Nanobody variants against acylphosphatase

The target is acylphosphatase from Bacteroidota: MKHLNIIITGKVQGVGFRETTKIIANQMMVTGFVRNEKDGSVYIEAEGENVFLEEFVNWCHEGPDRSRVENVAVSDGEVKNYRNFEILRK

The starting nanobody, numbered sequentially along its chain: QWQLVESGGGLVQAGGSLRLSCTASGFTVRDYANGWYRQTAGNEREWVAFIQKDGSTHYADSVKGRFTISRDNAKNTVYLQMNSLKPEDTAVYYCAAFLLTRPPIFHWGQGTPVTVSS

Here is the predicted structure of the unmutated complex.
């Protein structure tokens, strides 16, 4: 069980990023949240097993079809024991 | 048409063994990462074992040393060898295939029940 903080930059808002991320997280047993930031980035906190977090981050570099991901910045954090994966609107 | 069909479940005494099979049609298991998951009544589905496209295997702590995931590409089949079974291994076991493309692809089987009696 690990906790990752993920910042995704590029053309990543308004392209279905948050919705697709939730679908993938639920299938990969990843909990946490995703939200849009004021600066145009997408911010994710993700918790899960290492192998699934690795697959999850690899997908973040691709993003959904309409996106153009320019950078994915990942850092470790303390496990907060999120129970599900949510889209946060604000 | 994409399909995963599990087989090999049933009733077994504690300490016994079972081998679950998961046969794919409509796609090639070698091209996917594959996993086994299980679910008991009233609980969330938990992962059990995972085999990556490159053949690397991963196990939940609760099954390490007892269960082995493998893949037979010629038979398009993924296996879970379950040894030293315990009553807490009682669950419905699901196989799955994942490919995180655009869009991502997830295939799930319908499940095979396993009961381990004490």
């Amino acid at each position: 069980m690990k906790h990752l903080n993920i910042i995704i930059t590029g053309k990543v808002q308004g392209v279905g990023f948050r919705e697709t991320t939730k679908i993938i997280a639920n299938q990969m047993m990843v909990t946490g949240f995703v939200r849009n930031e004021k600066d145009g980035s997408v911010y994710i906190e993700a918790e899960g097993e290492n192998v699934f977090l690795e697959e999850f981050v690899n997908w973040c570099h691709e993003g959904p079809d309409r996106s153009r991901v320019e950078n994915v910045a990942v850092s470790d954090g303390e496990v907060k024991n999120y129970r599900n994966f949510e889209i946060l609107r604000k | 048409q994409w399909q995963l069909v599990e087989s090999g479940g049933g009733l077994v005494q504690a300490g016994g063994s079972l081998r679950l099979s998961c046969t794919a049609s409509g796609f090639t298991v070698r091209d996917y990462a594959n996993g086994w998951y299980r679910q008991t009544a009233g609980n969330e589905r938990e992962w059990v074992a995972f085999i990556q496209k490159d053949g690397s295997t991963h196990y939940a702590d609760s099954v390490k040393g007892r269960f082995t995931i493998s893949r037979d590409n010629a038979k398009n089949t993924v296996y879970l060898q379950m040894n030293s079974l315990k009553p807490e291994d009682t669950a419905v076991y699901y196989c799955a295939a994942f490919l995180l493309t655009r869009p991502p692809i997830f295939h799930w089987g319908q499940g095979t029940p396993v009961t381990v009696s004490s």

All structures and binding outcomes here are computed predictions, not measurements.

1. Problem: Is the nanobody predicted to bind worse after P103R? Solution: No, far better. In the binder's CDR3, Pro103 makes no steady target contact, whereas Arg103 lies against Asp65 in a target loop and forms a salt bridge with it. Pairing these opposite charges probably explains the gain, though the contacts of neighbouring Arg102 also shift. This variant becomes the working design.

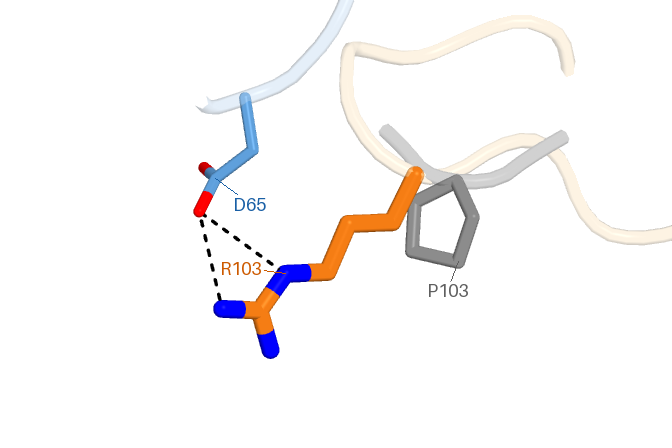
P103R beside target Asp65, with the old side chain gray, the new one orange and the target blue. Dashes in these pictures mark polar contacts in a single prediction; the text follows the consensus of the predictions, so the two can differ.

2. Problem: How would R102W+R103N change engagement with the target? Solution: Predicted engagement weakens. In CDR3, Trp102 still touches target Pro64 and Asp65 but lacks most of arginine's hydrogen bonds to the target backbone, and Asn103 loses hold of Asp65. Given variant 1, the missing salt bridge is a likely cause, although the paired edits share the result. Neither is kept.

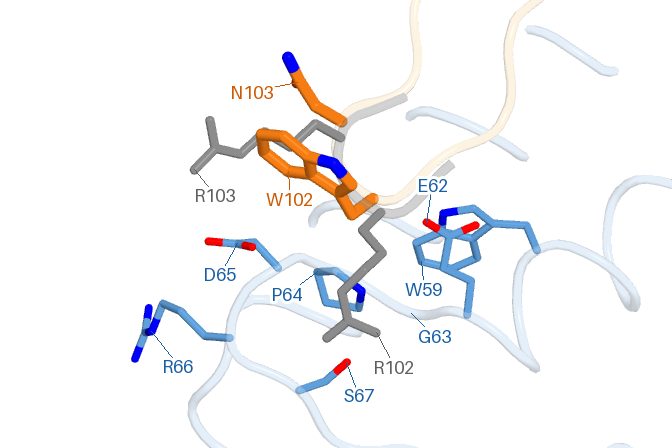
R102W+R103N with target Trp59 and Glu62 through Ser67.

3. Problem: Would you expect R102Q to loosen the binder's hold? Solution: No, the modelled hold is about the same. Binder Arg102 hydrogen-bonds to the backbone of target Glu62, Pro64, Asp65 and Ser67. Glutamine gives up those bonds while still resting on Pro64 and Asp65, which suggests that the bonds and the charge add little overall. The working design keeps Arg102.

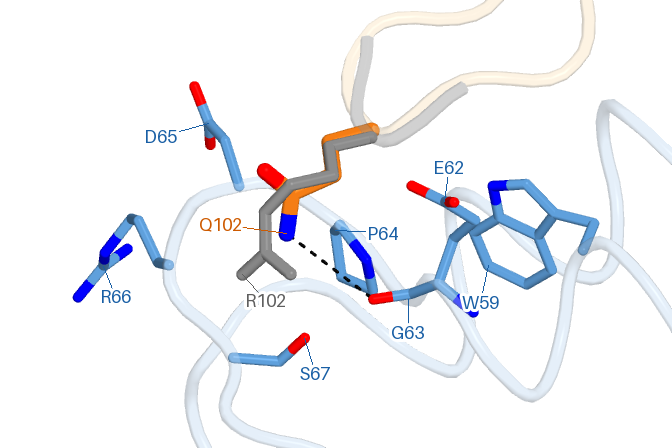
R102Q with target Trp59 and Glu62 through Ser67.

4. Problem: Say we make F50I. Gain, loss or no real change in binding? Solution: A predicted loss. Phe50 in CDR2 covers Val51 and Phe52 on a target helix, but isoleucine reaches only Phe52, and binder Gln52 also loses Val51. New framework contacts, Tyr37 with target Phe52 and Arg45 with target Met29, do not compensate. The smaller, branched side chain seems to fit this hydrophobic patch less well, and Phe50 stays.

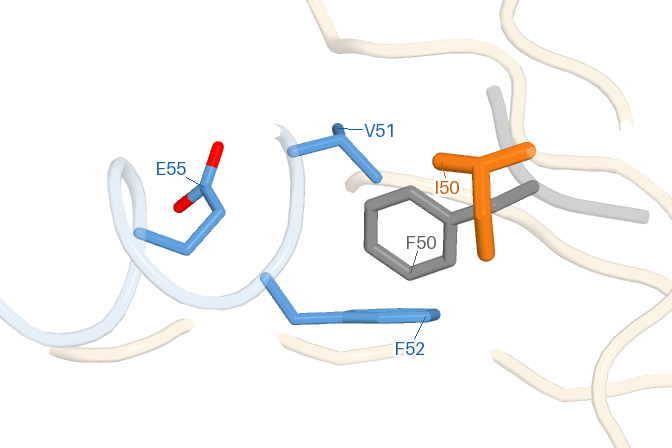
F50I with target Val51, Phe52 and Glu55.

5. Problem: Does F106Y give a worse binder than the working design? Solution: Yes, it is predicted to bind worse. Phe106 in CDR3 lies across Ile23, Ile24 and Gln27 of a target helix. Tyrosine loses Ile24, although binder Arg45 picks up target Met29. The added polar hydroxyl may shift the ring on this largely nonpolar surface. The edit is dropped.

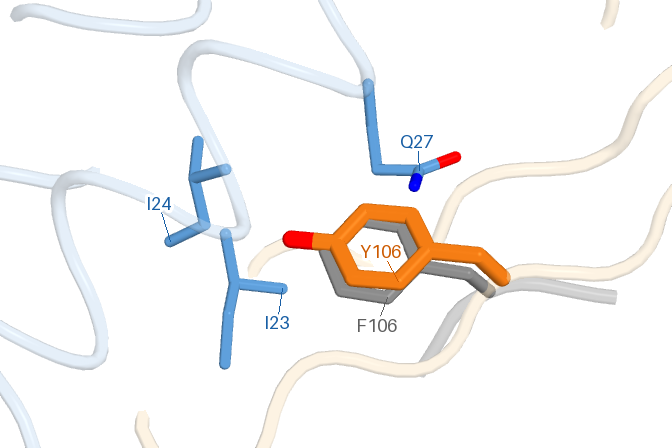
F106Y with target Ile23, Ile24 and Gln27.

6. Problem: What would P104W do to engagement? Solution: It greatly weakens predicted engagement. Pro104 in CDR3 sits against Thr20 and Ile24 on the same target helix. The variant has no reliable modelled position on the target, so its contacts cannot be read. Tryptophan's bulk, or the loss of proline's backbone constraint, may disturb the binder loop. Pro104 stays.

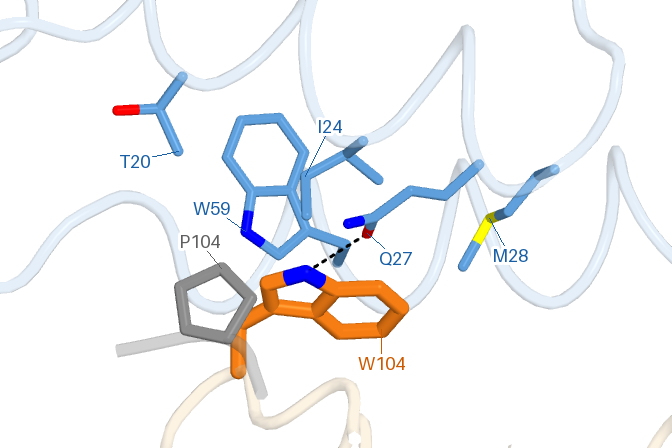
P104W with target Thr20, Ile24, Gln27, Met28 and Trp59.

7. Problem: Should T101F loosen the binder's hold? Solution: Yes, the computed hold is far looser. Threonine and phenylalanine at this CDR3 position both make a backbone hydrogen bond to target Trp59, so the contacts do not explain the result. A large ring might interfere with the shape of the binder loop. The working design keeps Thr101.

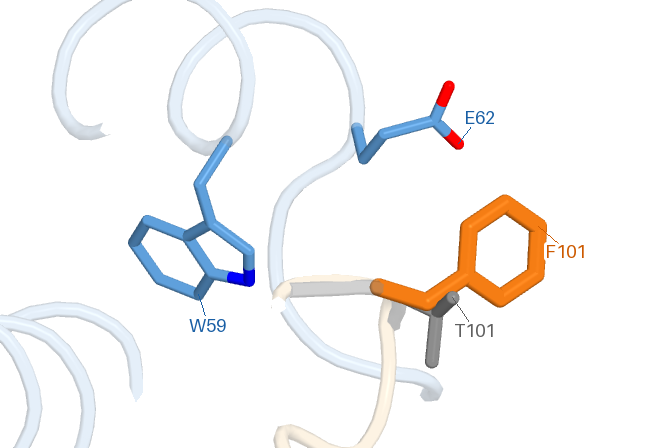
T101F with target Trp59 and Glu62.

8. Problem: Suppose we introduce D54S+I105E. Gain, loss or no real change? Solution: A predicted gain. Neither binder position, 54 in CDR2 or 105 in CDR3, steadily touches the target before or after. One acidic group disappears and another replaces a hydrophobic side chain, but the contacts offer no explanation, and neither edit can be credited alone. Both enter the working design.

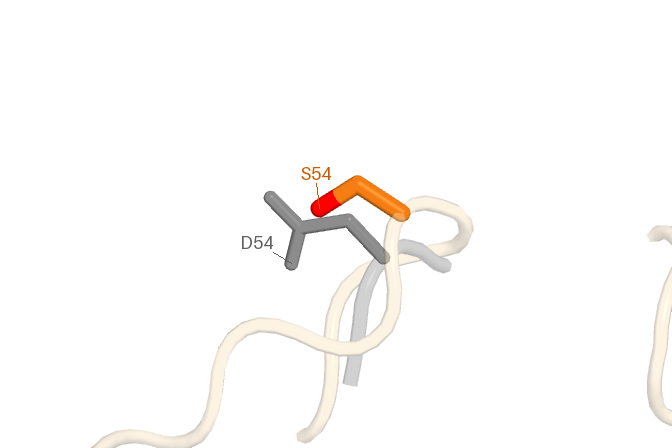
D54S, with no target residue near enough to be drawn.

9. Problem: Is binding worse after R102H? Solution: No, it is predicted to be about the same. Binder His102 hydrogen-bonds to the backbone of target Glu62 and Gly63, a smaller network than arginine's, and keeps the backbone-to-backbone bond with Asp65. Binder Leu100 loses contact with target Met28. Position 102 again appears tolerant, and the working design is unchanged.

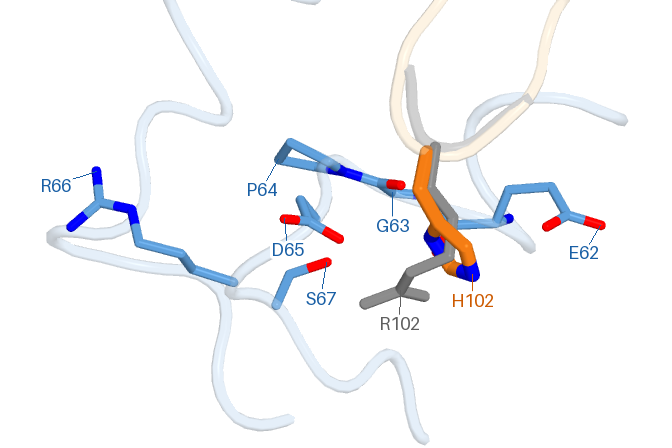
R102H with target Glu62 through Ser67.

10. Problem: How would F50W+R102K alter engagement? Solution: It weakens modelled engagement. Binder Phe50 touches target Val51, Phe52 and Glu55. Tryptophan keeps Phe52, reaches Met28 and hydrogen-bonds to Glu55, but loses Val51. In the binder's CDR3, Lys102 makes fewer hydrogen bonds than arginine, and Phe98 gains target Gln27. The tolerance of position 102 points toward the larger ring as the cause, without isolating it. Neither edit is kept.

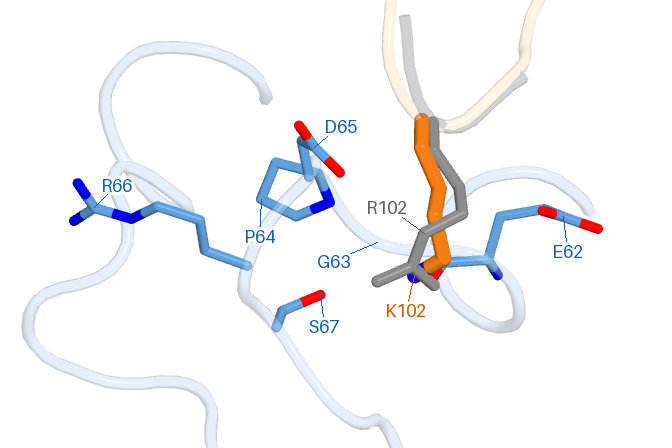
R102K with target Glu62 through Ser67.

11. Problem: Would you expect R102G to loosen the hold? Solution: No, the predicted hold is essentially unchanged. Glycine removes the binder side chain and its packing against target Pro64 and Asp65, leaving backbone hydrogen bonds to Glu62 and Asp65. A side chain with many contacts can evidently be dispensable, perhaps because the main chain does the useful work. The edit is not carried forward.

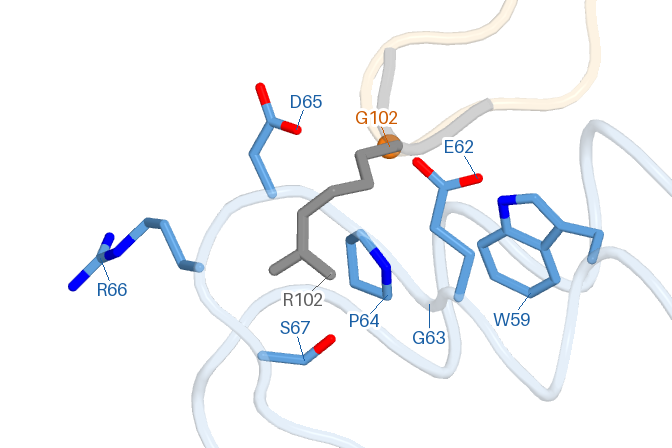
R102G with target Trp59 and Glu62 through Ser67.

12. Problem: Say we build in F50Q+F106K. Gain, loss or no real change? Solution: A large predicted loss. Polar glutamine replaces the binder ring facing target Val51 and Phe52, and charged lysine replaces the one facing Ile23 and Ile24. No dependable bound arrangement emerges. Stripping nonpolar cover from both patches is a plausible cause, though each edit's share is unknown. Both are dropped.

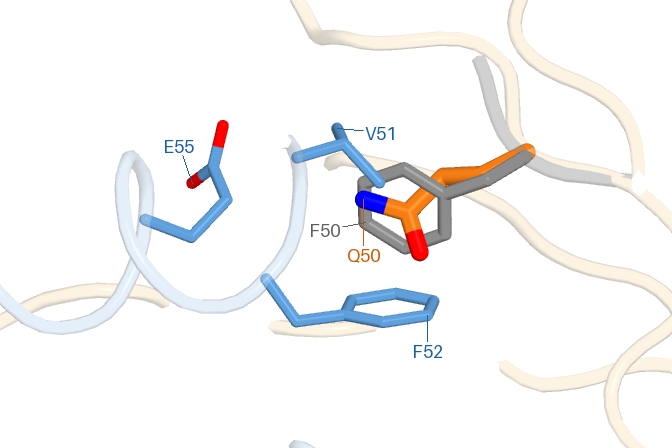
F50Q laid onto the earlier design's pose, with target Val51, Phe52 and Glu55.

13. Problem: Does the nanobody bind worse after F106V? Solution: Yes, computed binding is worse. Binder Val106 keeps target Gln27 but loses Ile23 and Ile24, while binder Phe98 gains Gln27. Valine is hydrophobic but apparently too short to span the patch. As with tyrosine, the decline accompanies the loss of target Ile24. Phe106 stays in the working design.

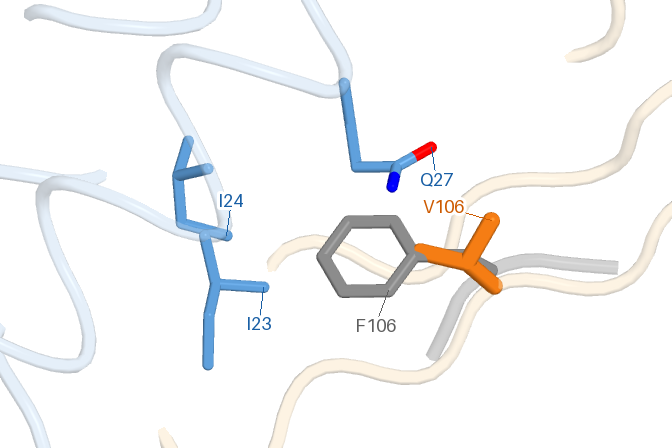
F106V with target Ile23, Ile24 and Gln27.

14. Problem: How would R30S affect engagement? Solution: Predicted engagement stays about the same. Neither arginine nor serine at this CDR1 position has a lasting target contact, which probably explains why losing length and positive charge matters little. The working design keeps Arg30.

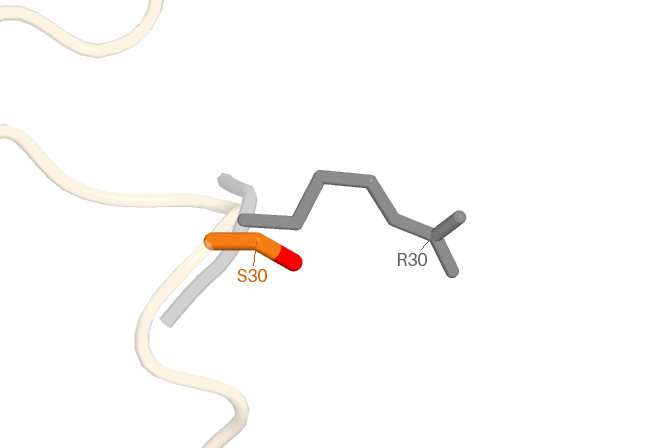
R30S, with no target residue near enough to be drawn.

15. Problem: Would P104W loosen the hold now that the working design carries D54S+I105E? Solution: Yes, the modelled hold loosens, though less sharply than in variant 6. Binder Trp104 keeps proline's contacts with target Thr20 and Ile24 and adds Ile23. However, binder Arg102 loses its packing against target Pro64 and its backbone-to-backbone bond with Asp65. This again suggests that tryptophan disturbs CDR3. The edit is dropped.

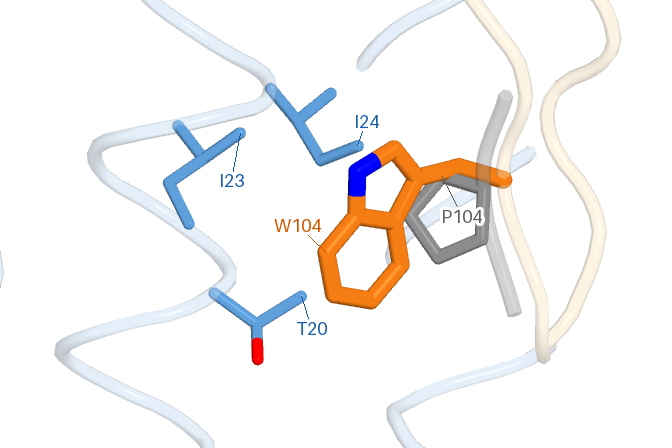
P104W with target Thr20, Ile23 and Ile24.

16. Problem: Suppose we make N34F. Gain, loss or no real change? Solution: A predicted gain. Neither asparagine nor phenylalanine at this CDR1 position steadily touches the target, so direct contacts do not explain it. Binder Phe98 gains target Gln27, but that also happens in variants 10 and 13, which fare worse. The new ring might support the binding loops from within the nanobody. The edit joins the working design.

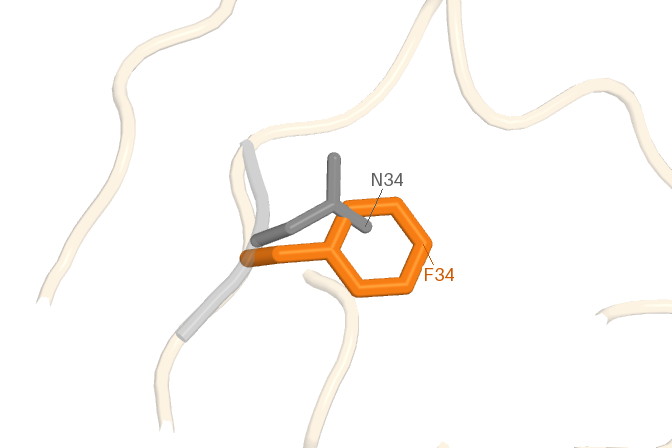
N34F, with no target residue near enough to be drawn.

17. Problem: Is binding worse after F50Y+F106M? Solution: Yes, it is predicted to be worse. Binder Tyr50 retains target Val51, Phe52 and Glu55 and adds a hydrogen bond to Glu55. Binder Met106 keeps target Ile24 and Gln27 but loses Ile23, and binder Leu100 loses target Trp59. Reduced nonpolar packing may outweigh the new bond, but the effects of the edits cannot be separated. Neither is kept.

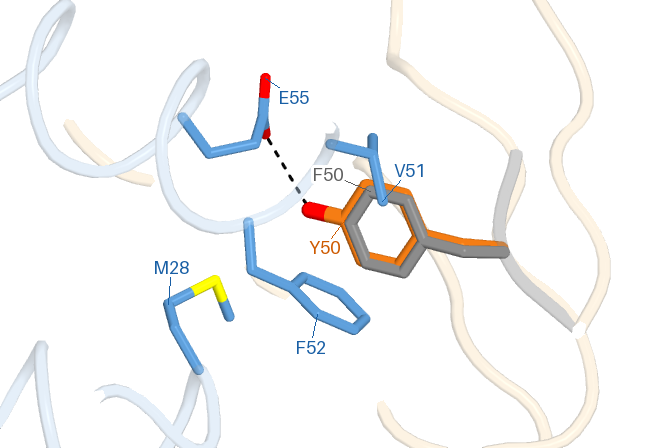
F50Y with target Met28, Val51, Phe52 and Glu55.

The best design carries N34F+D54S+P103R+I105E and is predicted to bind far better than the start: QWQLVESGGGLVQAGGSLRLSCTASGFTVRDYAFGWYRQTAGNEREWVAFIQKSGSTHYADSVKGRFTISRDNAKNTVYLQMNSLKPEDTAVYYCAAFLLTRRPEFHWGQGTPVTVSS

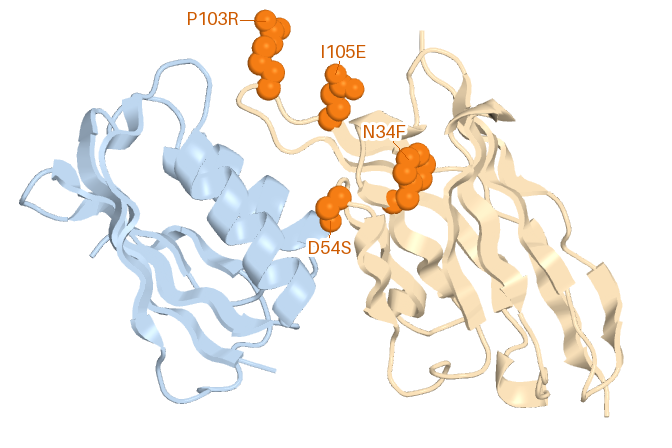
The whole final complex, with the target pale blue, the binder pale orange and side chains that differ from the start as orange spheres.

The predictions favor a binder that covers this target's hydrophobic helix surfaces and places a positive charge, Arg103, against Asp65 in the target loop. Binder Phe50 covers target Val51 and Phe52, while Pro104 and Phe106 of the binder meet the helix around target Ile24. Among unedited binder residues, Leu100 spans target Ile24, Met28, Glu55 and Trp59, Phe98 meets Gln27 and Met28, and His58 touches Val51. Binder Tyr37 and Trp47 lie against target Met29, and binder Gln52 and Trp108 hydrogen-bond to target Glu55 and Gln27, respectively.

Away from direct contact, the predictions favor Phe34 and the pair Ser54 and Glu105 in the binder. Its position 102 accepts glutamine, histidine or even glycine, and position 30 accepts serine. They disfavor phenylalanine at binder position 101, tryptophan at 104, and every tested variant that replaces Phe50 or Phe106, even when it adds a hydrogen bond.